User: What surface does this minibinder cover on its target, a 4-carboxymuconolactone decarboxylase domain protein from Rhodothermales?

Target: MATTTAEETAAEQVHEKAEQALGFVPNLITEITDENPAVADAYLTSQALVEEGGVLSAAEQQAVILAVSSYNDCHYCTKAHAVAGQQAGLDAETVETINEGGLPSDDRLKSLVRATRRIFGKRGWLSDVDEAEFADLGLERPELYEIVALAGIKTISNYVNHIADTEVDEPFQT

Starting binder: SAEEAADQLARFQFNQFKPVLKKSIRQEGLDGALEVLKRAEGLDPKYKEQLAEFAAEELRKEAERRQ

A model of the two together, with the target as the first chain:
């Protein structure tokens, strides 16, 4: 049947993308793909595009992702991105601090985490004063829009993990 | 199994180091590559070798792009 074959092909393509991007198919990706492969494809594709083309460094992107995931209270994502964050250059103390809701000591990472939480707390309604404050800290619209993108993309995984009670993959249980 | 989980972690780490290397090289050239490779010291030797080969290729591409 054409619809069934198209869904099977879509799921296979998503699994291939996950293997290429992550080295295996994590439980999160299996869960999304089993229910809606188009959502899994959109998630992996958008994440790859922002990671490659974004203005933040890899370490800065991971700090934002950890802040988003801890803000949304996603245990799965805080565990997975603790591993990815250290690969990108975050030290363990920084990862732990962000995951606990604190502010890292590095001034740049602190600014990014503050902006991330401010954007969530205000649902994106930043005032001119907010923007000026962040601009003084080196976070202008290119950085702020990337934070918004990372927040949106990671909320997909954060909320799916809440709905599905996704089990943390053994490789991420460090 | 524990062996399978360790291999999955090594594959994950390797695939996470690749985009980090690419971005670090684009931003900091050789210094960026060396910093990332230092962080990868604990990676499974098979993947560490592949990562070094990937870094060498990305450095070559970056040198050509800057000309």
């Amino acid at each position: 049947m054409a619809t069934t074959t198209a869904e099977e092909t879509a799921a296979e393509q998503v699994h291939e993308k996950a293997e290429q991007a992550l080295g295996f198919v994590p439980n999160l990706i299996t869960e999304i793909t089993d229910e809606n492969p188009a959502v899994a494809d959109a998630y992996l594709t958008s994440q790859a595009l922002v990671e490659e083309g974004g203005v933040l460094s890899a370490a800065e992107q991971q700090a934002v992702i950890l802040a988003v995931s801890s803000y949304n209270d996603c245990h799965y994502c805080t565990k997975a991105h603790a591993v990815a964050g250290q690969q990108a250059g975050l030290d363990a103390e920084t990862v732990e601090t962000i995951n606990e809701g604190g502010l890292p000591s590095d001034d740049r990472l602190k600014s990014l985490v503050r902006a991330t939480r401010r954007i969530f707390g205000k649902r994106g309604w930043l005032s001119d004063v907010d923007e000026a404050e962040f601009a003084d800290l080196g976070l202008e619209r290119p950085e702020l829009y990337e934070i918004v993108a990372l927040a949106g993309i990671k909320t997909i995984s954060n909320y799916v993990n809440h709905i599905a009670d996704t089990e943390v993959d053994e490789p991420f249980q460090t | 199994s524990a062996e399978e989980a360790a291999d999955q972690l090594a594959r994950f780490q390797f695939n996470q180091f690749k985009p980090v290397l690419k971005k670090s090289i684009r931003q900091e050239g050789l210094d960026g590559a060396l910093e990332v490779l230092k962080r990868a010291e604990g990676l499974d030797p098979k993947y560490k070798e592949q990562l070094a080969e990937f870094a060498a290729e990305e450095l070559r591409k970056e040198a050509e792009r800057r000309q």

Advisor: It covers a mostly helical surface, running from a nonpolar patch (target L22, F24, V83, A84, P171 and F172) past target Q87 to the target's acidic E51 and E52 and the loop after them. The binder lays its first helix along this stretch, and its R39 reaches in from the second. All structures and outcomes here are computed predictions, with no binding measurements behind them.

User: What does N15->V + Q27->S do to the starting binder?

Advisor: Predicted affinity rises. V15 keeps the asparagine's contacts with target A21 and L22 and adds G23, while S27 gives up a faint touch on the target's V55 to S57 loop. Valine plausibly suits that nonpolar spot, though neither edit is tested alone. This design becomes the running best.

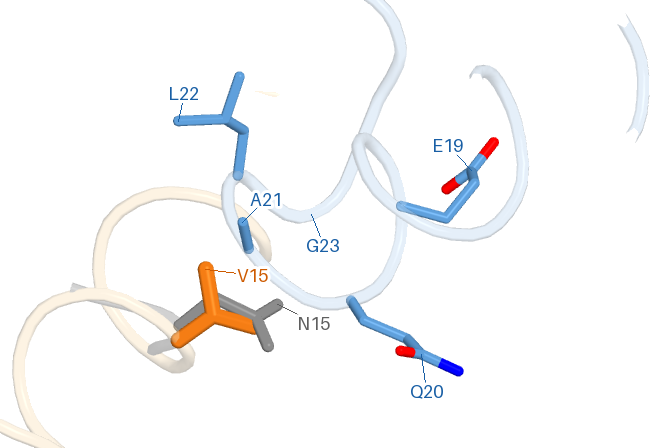
N15->V beside target A21, L22 and G23, with the old side chain gray, the new one orange and target residues blue. Throughout, dashed lines are the polar contacts of just the one model drawn; the text goes by what most predictions agree on, which may be fewer bonds.

User: And K18->Q + S27->Q + L43->I on top of that?

Advisor: The score is about level, so the running best stays. Binder positions 18 and 43 have no lasting target contact before or after. Restoring Q27 restores its faint loop contact, and the even result suggests that V15 drives the earlier gain.

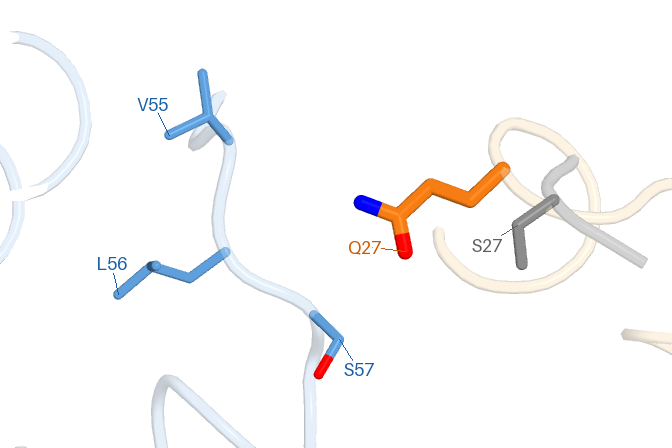
S27->Q near target V55, L56 and S57.

User: How about V20->T + S24->N + L34->P?

Advisor: This design is predicted to bind worse. V20 rests against target A58 and A88, whereas T20 only grazes A58. Neither other position holds a target contact, but proline may disturb the binder's second helix, so threonine cannot be singled out.

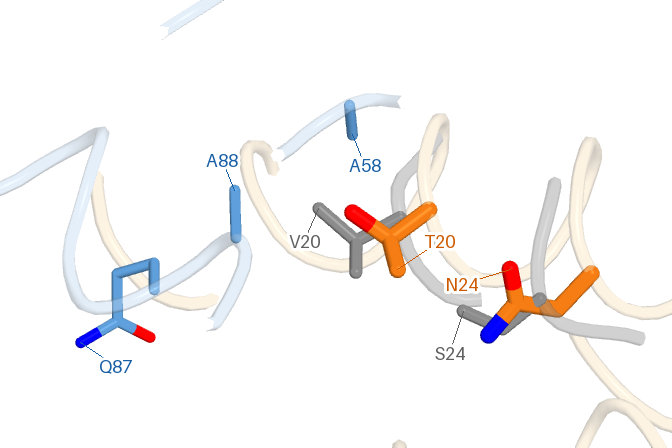
V20->T + S24->N with target A58, Q87 and A88.

User: What comes of A5->M + Q16->F + R39->M?

Advisor: A large predicted loss. In the running best, A5 touches target E170, and Q16 and R39 hydrogen-bond to the backbone of target A21 and Q87, respectively. The new side chains cannot make those bonds, but the variant has no reliable placement, leaving the cause uncertain.

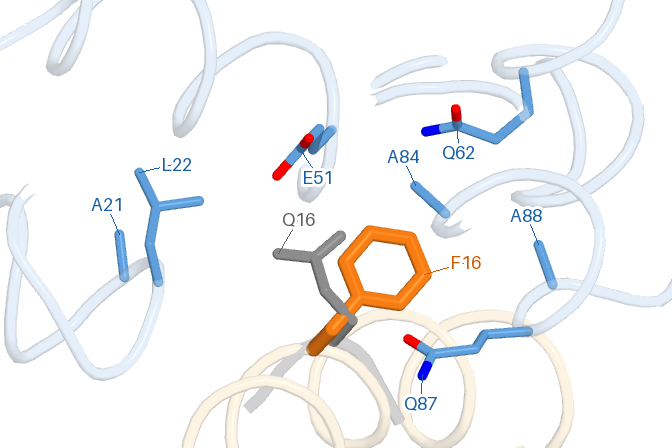
Q16->F among target A21, L22, A84 and Q87.

User: S1->Y + F12->M + F17->L?

Advisor: Predicted affinity falls sharply, and the binder cannot be positioned with confidence. The edits remove F12's ring from the target's nonpolar patch and F17's from target Q87, while S1 only skims target E170. Lost aromatic packing is a possible explanation.

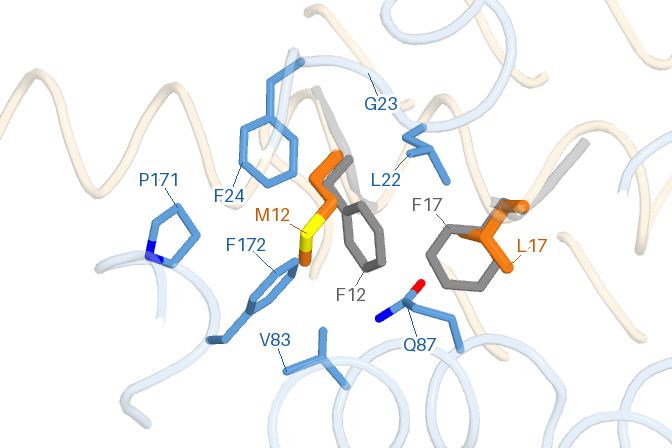
F12->M + F17->L with target L22, F24, V83, Q87 and F172.

User: What happens with S27->Q + R39->L + A52->L?

Advisor: It is inferior to the running best by the score. L39 still meets target G89 but lacks arginine's bond to the target Q87 backbone, and binder K23 slips off target A58. Binder Q27 and L52 make no steady contact, so the visible changes point tentatively to position 39.

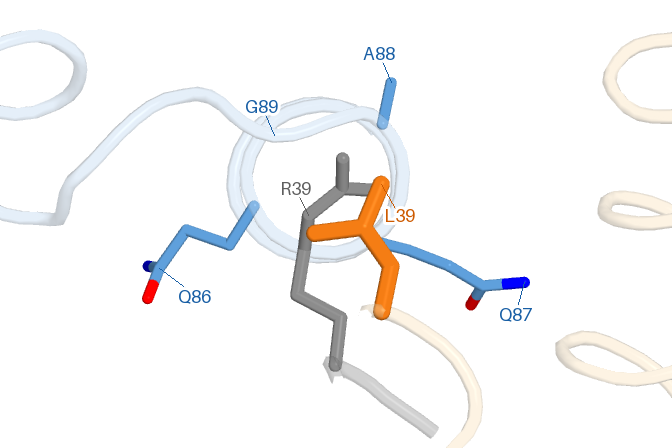
R39->L beside target Q87, A88 and G89.

User: And A5->N + R39->Y?

Advisor: Binding is predicted to be much worse. N5 stays against target E170 and Y39 against target G89, but the bond to target Q87 goes, as does binder K23's contact with target A58. These changes resemble the previous design's and don't explain the larger drop.

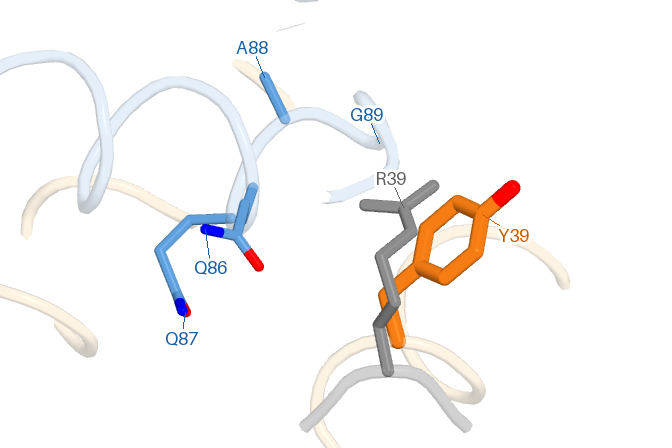
R39->Y next to target Q87, A88 and G89.

User: How does A5->V + F12->I fare?

Advisor: Predicted affinity falls. F12 spans target L22, F24, V83, A84 and F172, whereas I12 reaches only target F24 and P171. V5 still touches target E170, so the likelier cause is that a short, branched side chain fills the patch less well than a ring.

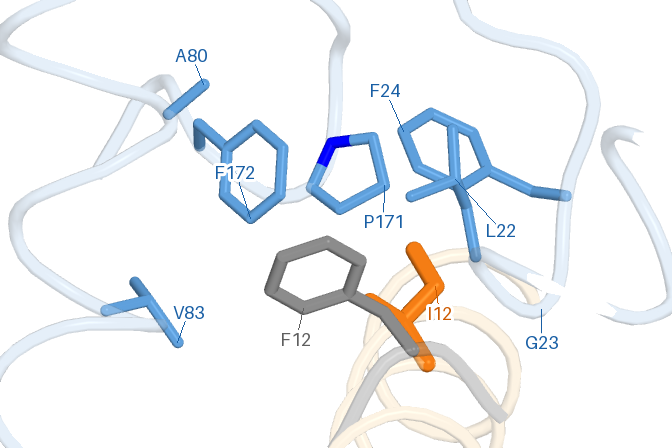
F12->I with target L22, F24, V83, P171 and F172.

User: What about A5->R + R11->T?

Advisor: The predicted loss is large. T11 still touches target G23 but loses arginine's hydrogen bond to its backbone, probably for lack of reach. R5 lies against target E170 without forming a salt bridge. Binder Q8 also leaves target F24, and binder F12 leaves target A84.

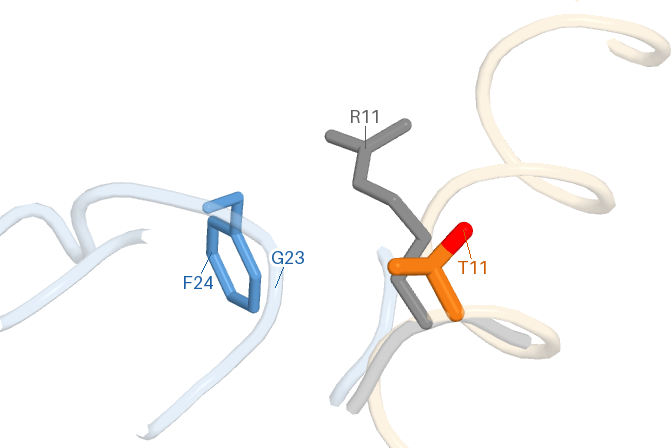
R11->T beside target G23 and F24.

User: F17->D + P19->V + K23->P?

Advisor: This one is far inferior by the score, with no trustworthy pose. In the running best, F17 meets target Q87, P19 meets target E51, and K23 bonds to the backbone of target G54 and L56. Proline cannot donate those bonds and may bend the helix, though any of the edits could contribute.

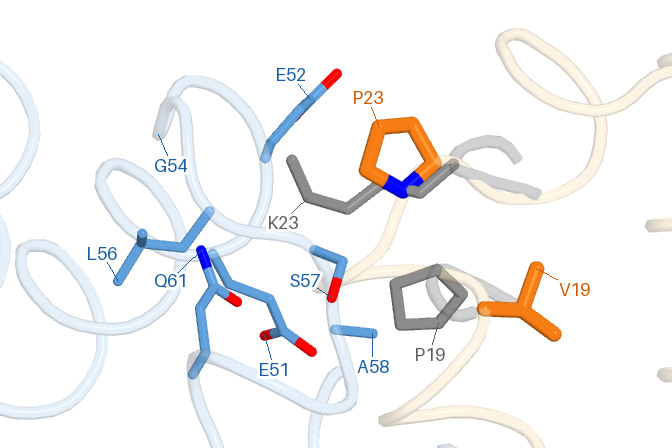
K23->P + P19->V laid onto the earlier design's pose, near target E51, G54 and L56.

User: What does L9->P + F17->Y give?

Advisor: Predicted affinity is essentially unchanged, and the edits are not kept. P9 touches target P171 as leucine does, and Y17 preserves the contact with target Q87. Elsewhere contacts are traded: binder A5 leaves target E170, for instance, while binder K23 gains a bond to the target E51 backbone.

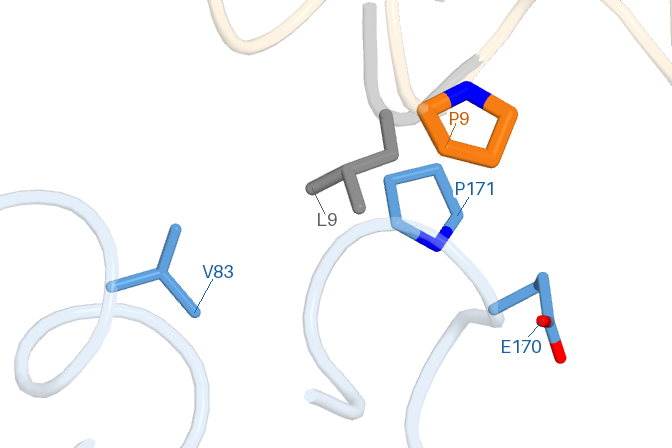
L9->P near target V83, E170 and P171.

User: And S1->G + V15->I + R39->K?

Advisor: Predicted affinity drops steeply. K39 keeps arginine's charge but loses its hold on target Q87 and G89, I15 loses target G23, and G1, like serine, only brushes target E170. Binder K23's bond to target G54 also disappears. The bulkier isoleucine may shift the helix, but its effect isn't isolated.

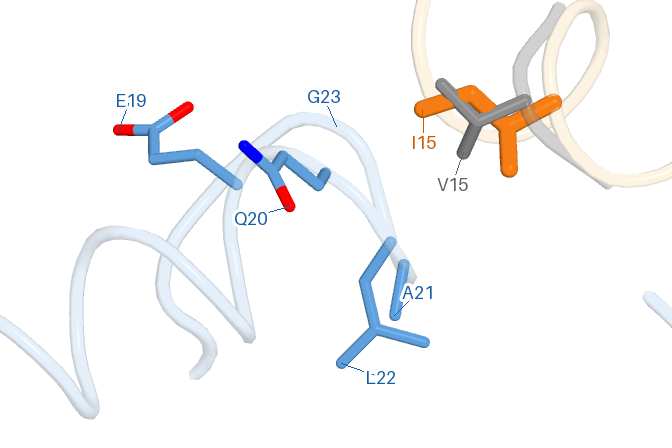
V15->I against target A21, L22 and G23.

User: How does F12->Y + F17->M compare?

Advisor: It roughly ties with the running best, which stays. Y12 retains phenylalanine's contacts and adds a hydrogen bond to the target A80 backbone, while M17 still lies against target Q87. This suggests that the ring is what counts at binder position 12, and that position 17 can do without one.

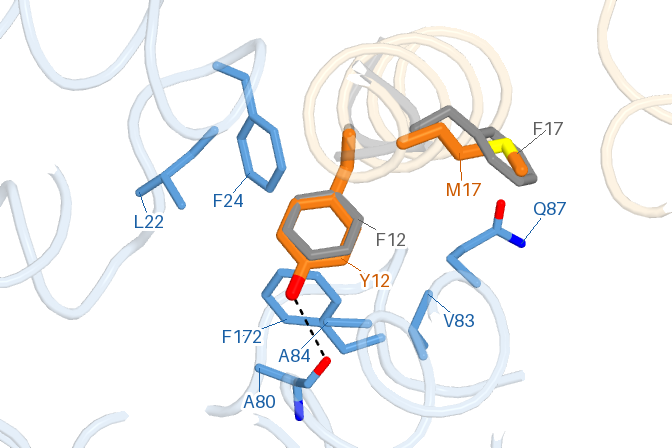
F12->Y + F17->M with target F24, A80, V83 and Q87.

User: L9->K + F12->R + R39->L?

Advisor: The design is predicted to bind far worse. K9 lets go of target P171, and R12 touches target G23, F24 and P171 while abandoning the rest of the patch. L39 again lacks the bond to target Q87. Putting charges on a nonpolar surface is probably costly.

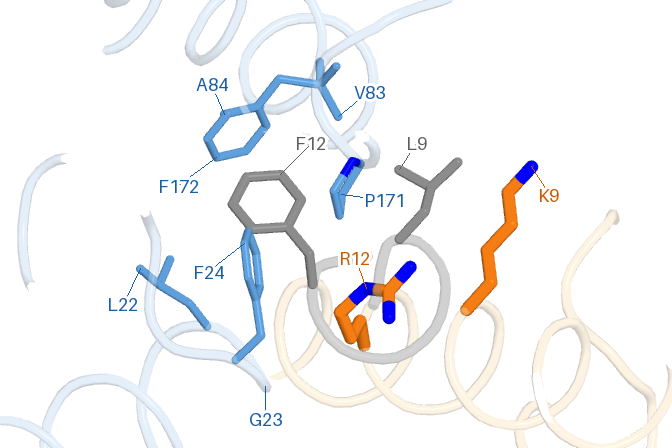
F12->R + L9->K with target G23, F24, V83 and P171.

User: What about P19->K + V20->T + R39->L?

Advisor: It brings a predicted gain and becomes the running best. Where proline simply touches target E51, K19 forms a salt bridge with it and bonds to the target A21 backbone. T20 keeps valine's contacts with target A58 and A88 and bonds to the target Q87 backbone, while L39 scarcely reaches the target. Threonine may thus replace arginine's bond, which could explain why R39->L is tolerated here. Removing proline may also steady the helix, but no single edit can claim the gain.

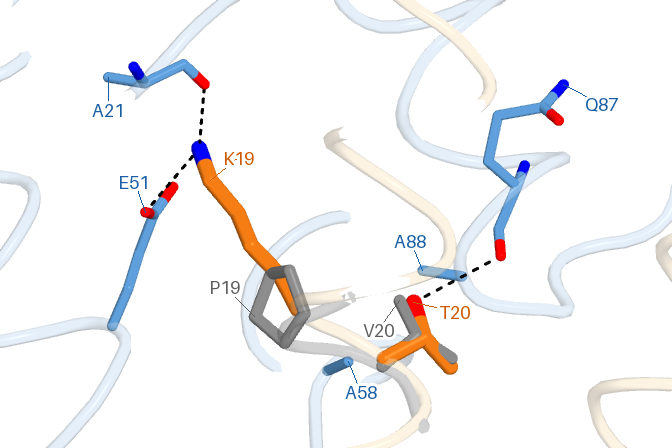
V20->T + P19->K with target A21, E51, A58, Q87 and A88.

User: And A5->G + R11->P on that design?

Advisor: Predicted affinity declines. G5 hardly reaches target E170 and P171, where alanine sits in contact, and P11 touches target G23 without arginine's backbone bond. Binder Q8 also loses target P171. Both new residues tend to destabilize helices, which may add to the cost.

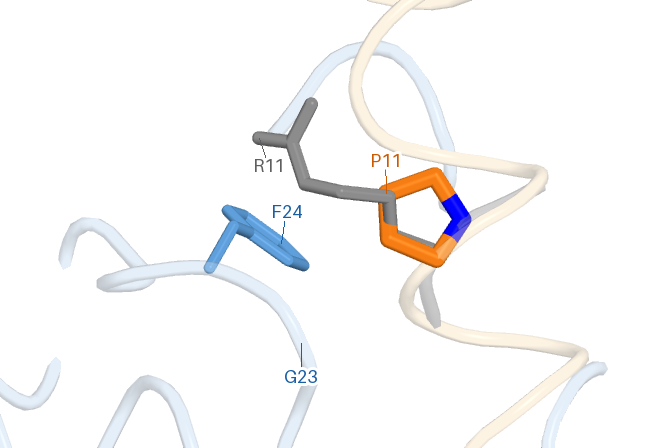
R11->P beside target G23 and F24.

User: Which design is best overall?

Advisor: The one carrying N15->V + P19->K + V20->T + Q27->S + R39->L, which is predicted to bind far better than the start.

Its sequence: SAEEAADQLARFQFVQFKKTLKKSIRSEGLDGALEVLKLAEGLDPKYKEQLAEFAAEELRKEAERRQ

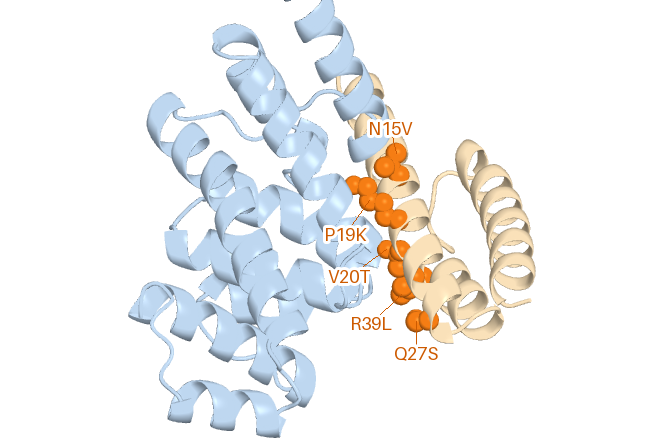
The final complex, with the target pale blue, the binder pale orange and side chains that differ from the start as orange spheres.

User: So what does this target want from a binder?

Advisor: The predictions favor a helix that combines nonpolar packing with side chains that bond to the target's backbone. For packing, they favor an aromatic ring, F or Y, at binder position 12 and valine at 15. For bonding, they favor R11 at target G23, K19 at target A21 and E51, T20 at target Q87, and K23 at target E51, G54 and L56, with binder K22 forming a salt bridge to target E52. Binder position 17 accepts F, Y or M.

Since the edits come in groups, the cautions are inferences: avoid charged or nonaromatic residues at binder position 12, proline at 11, 23 or 34, and removing R39 unless another side chain takes over its bond to the target Q87 backbone.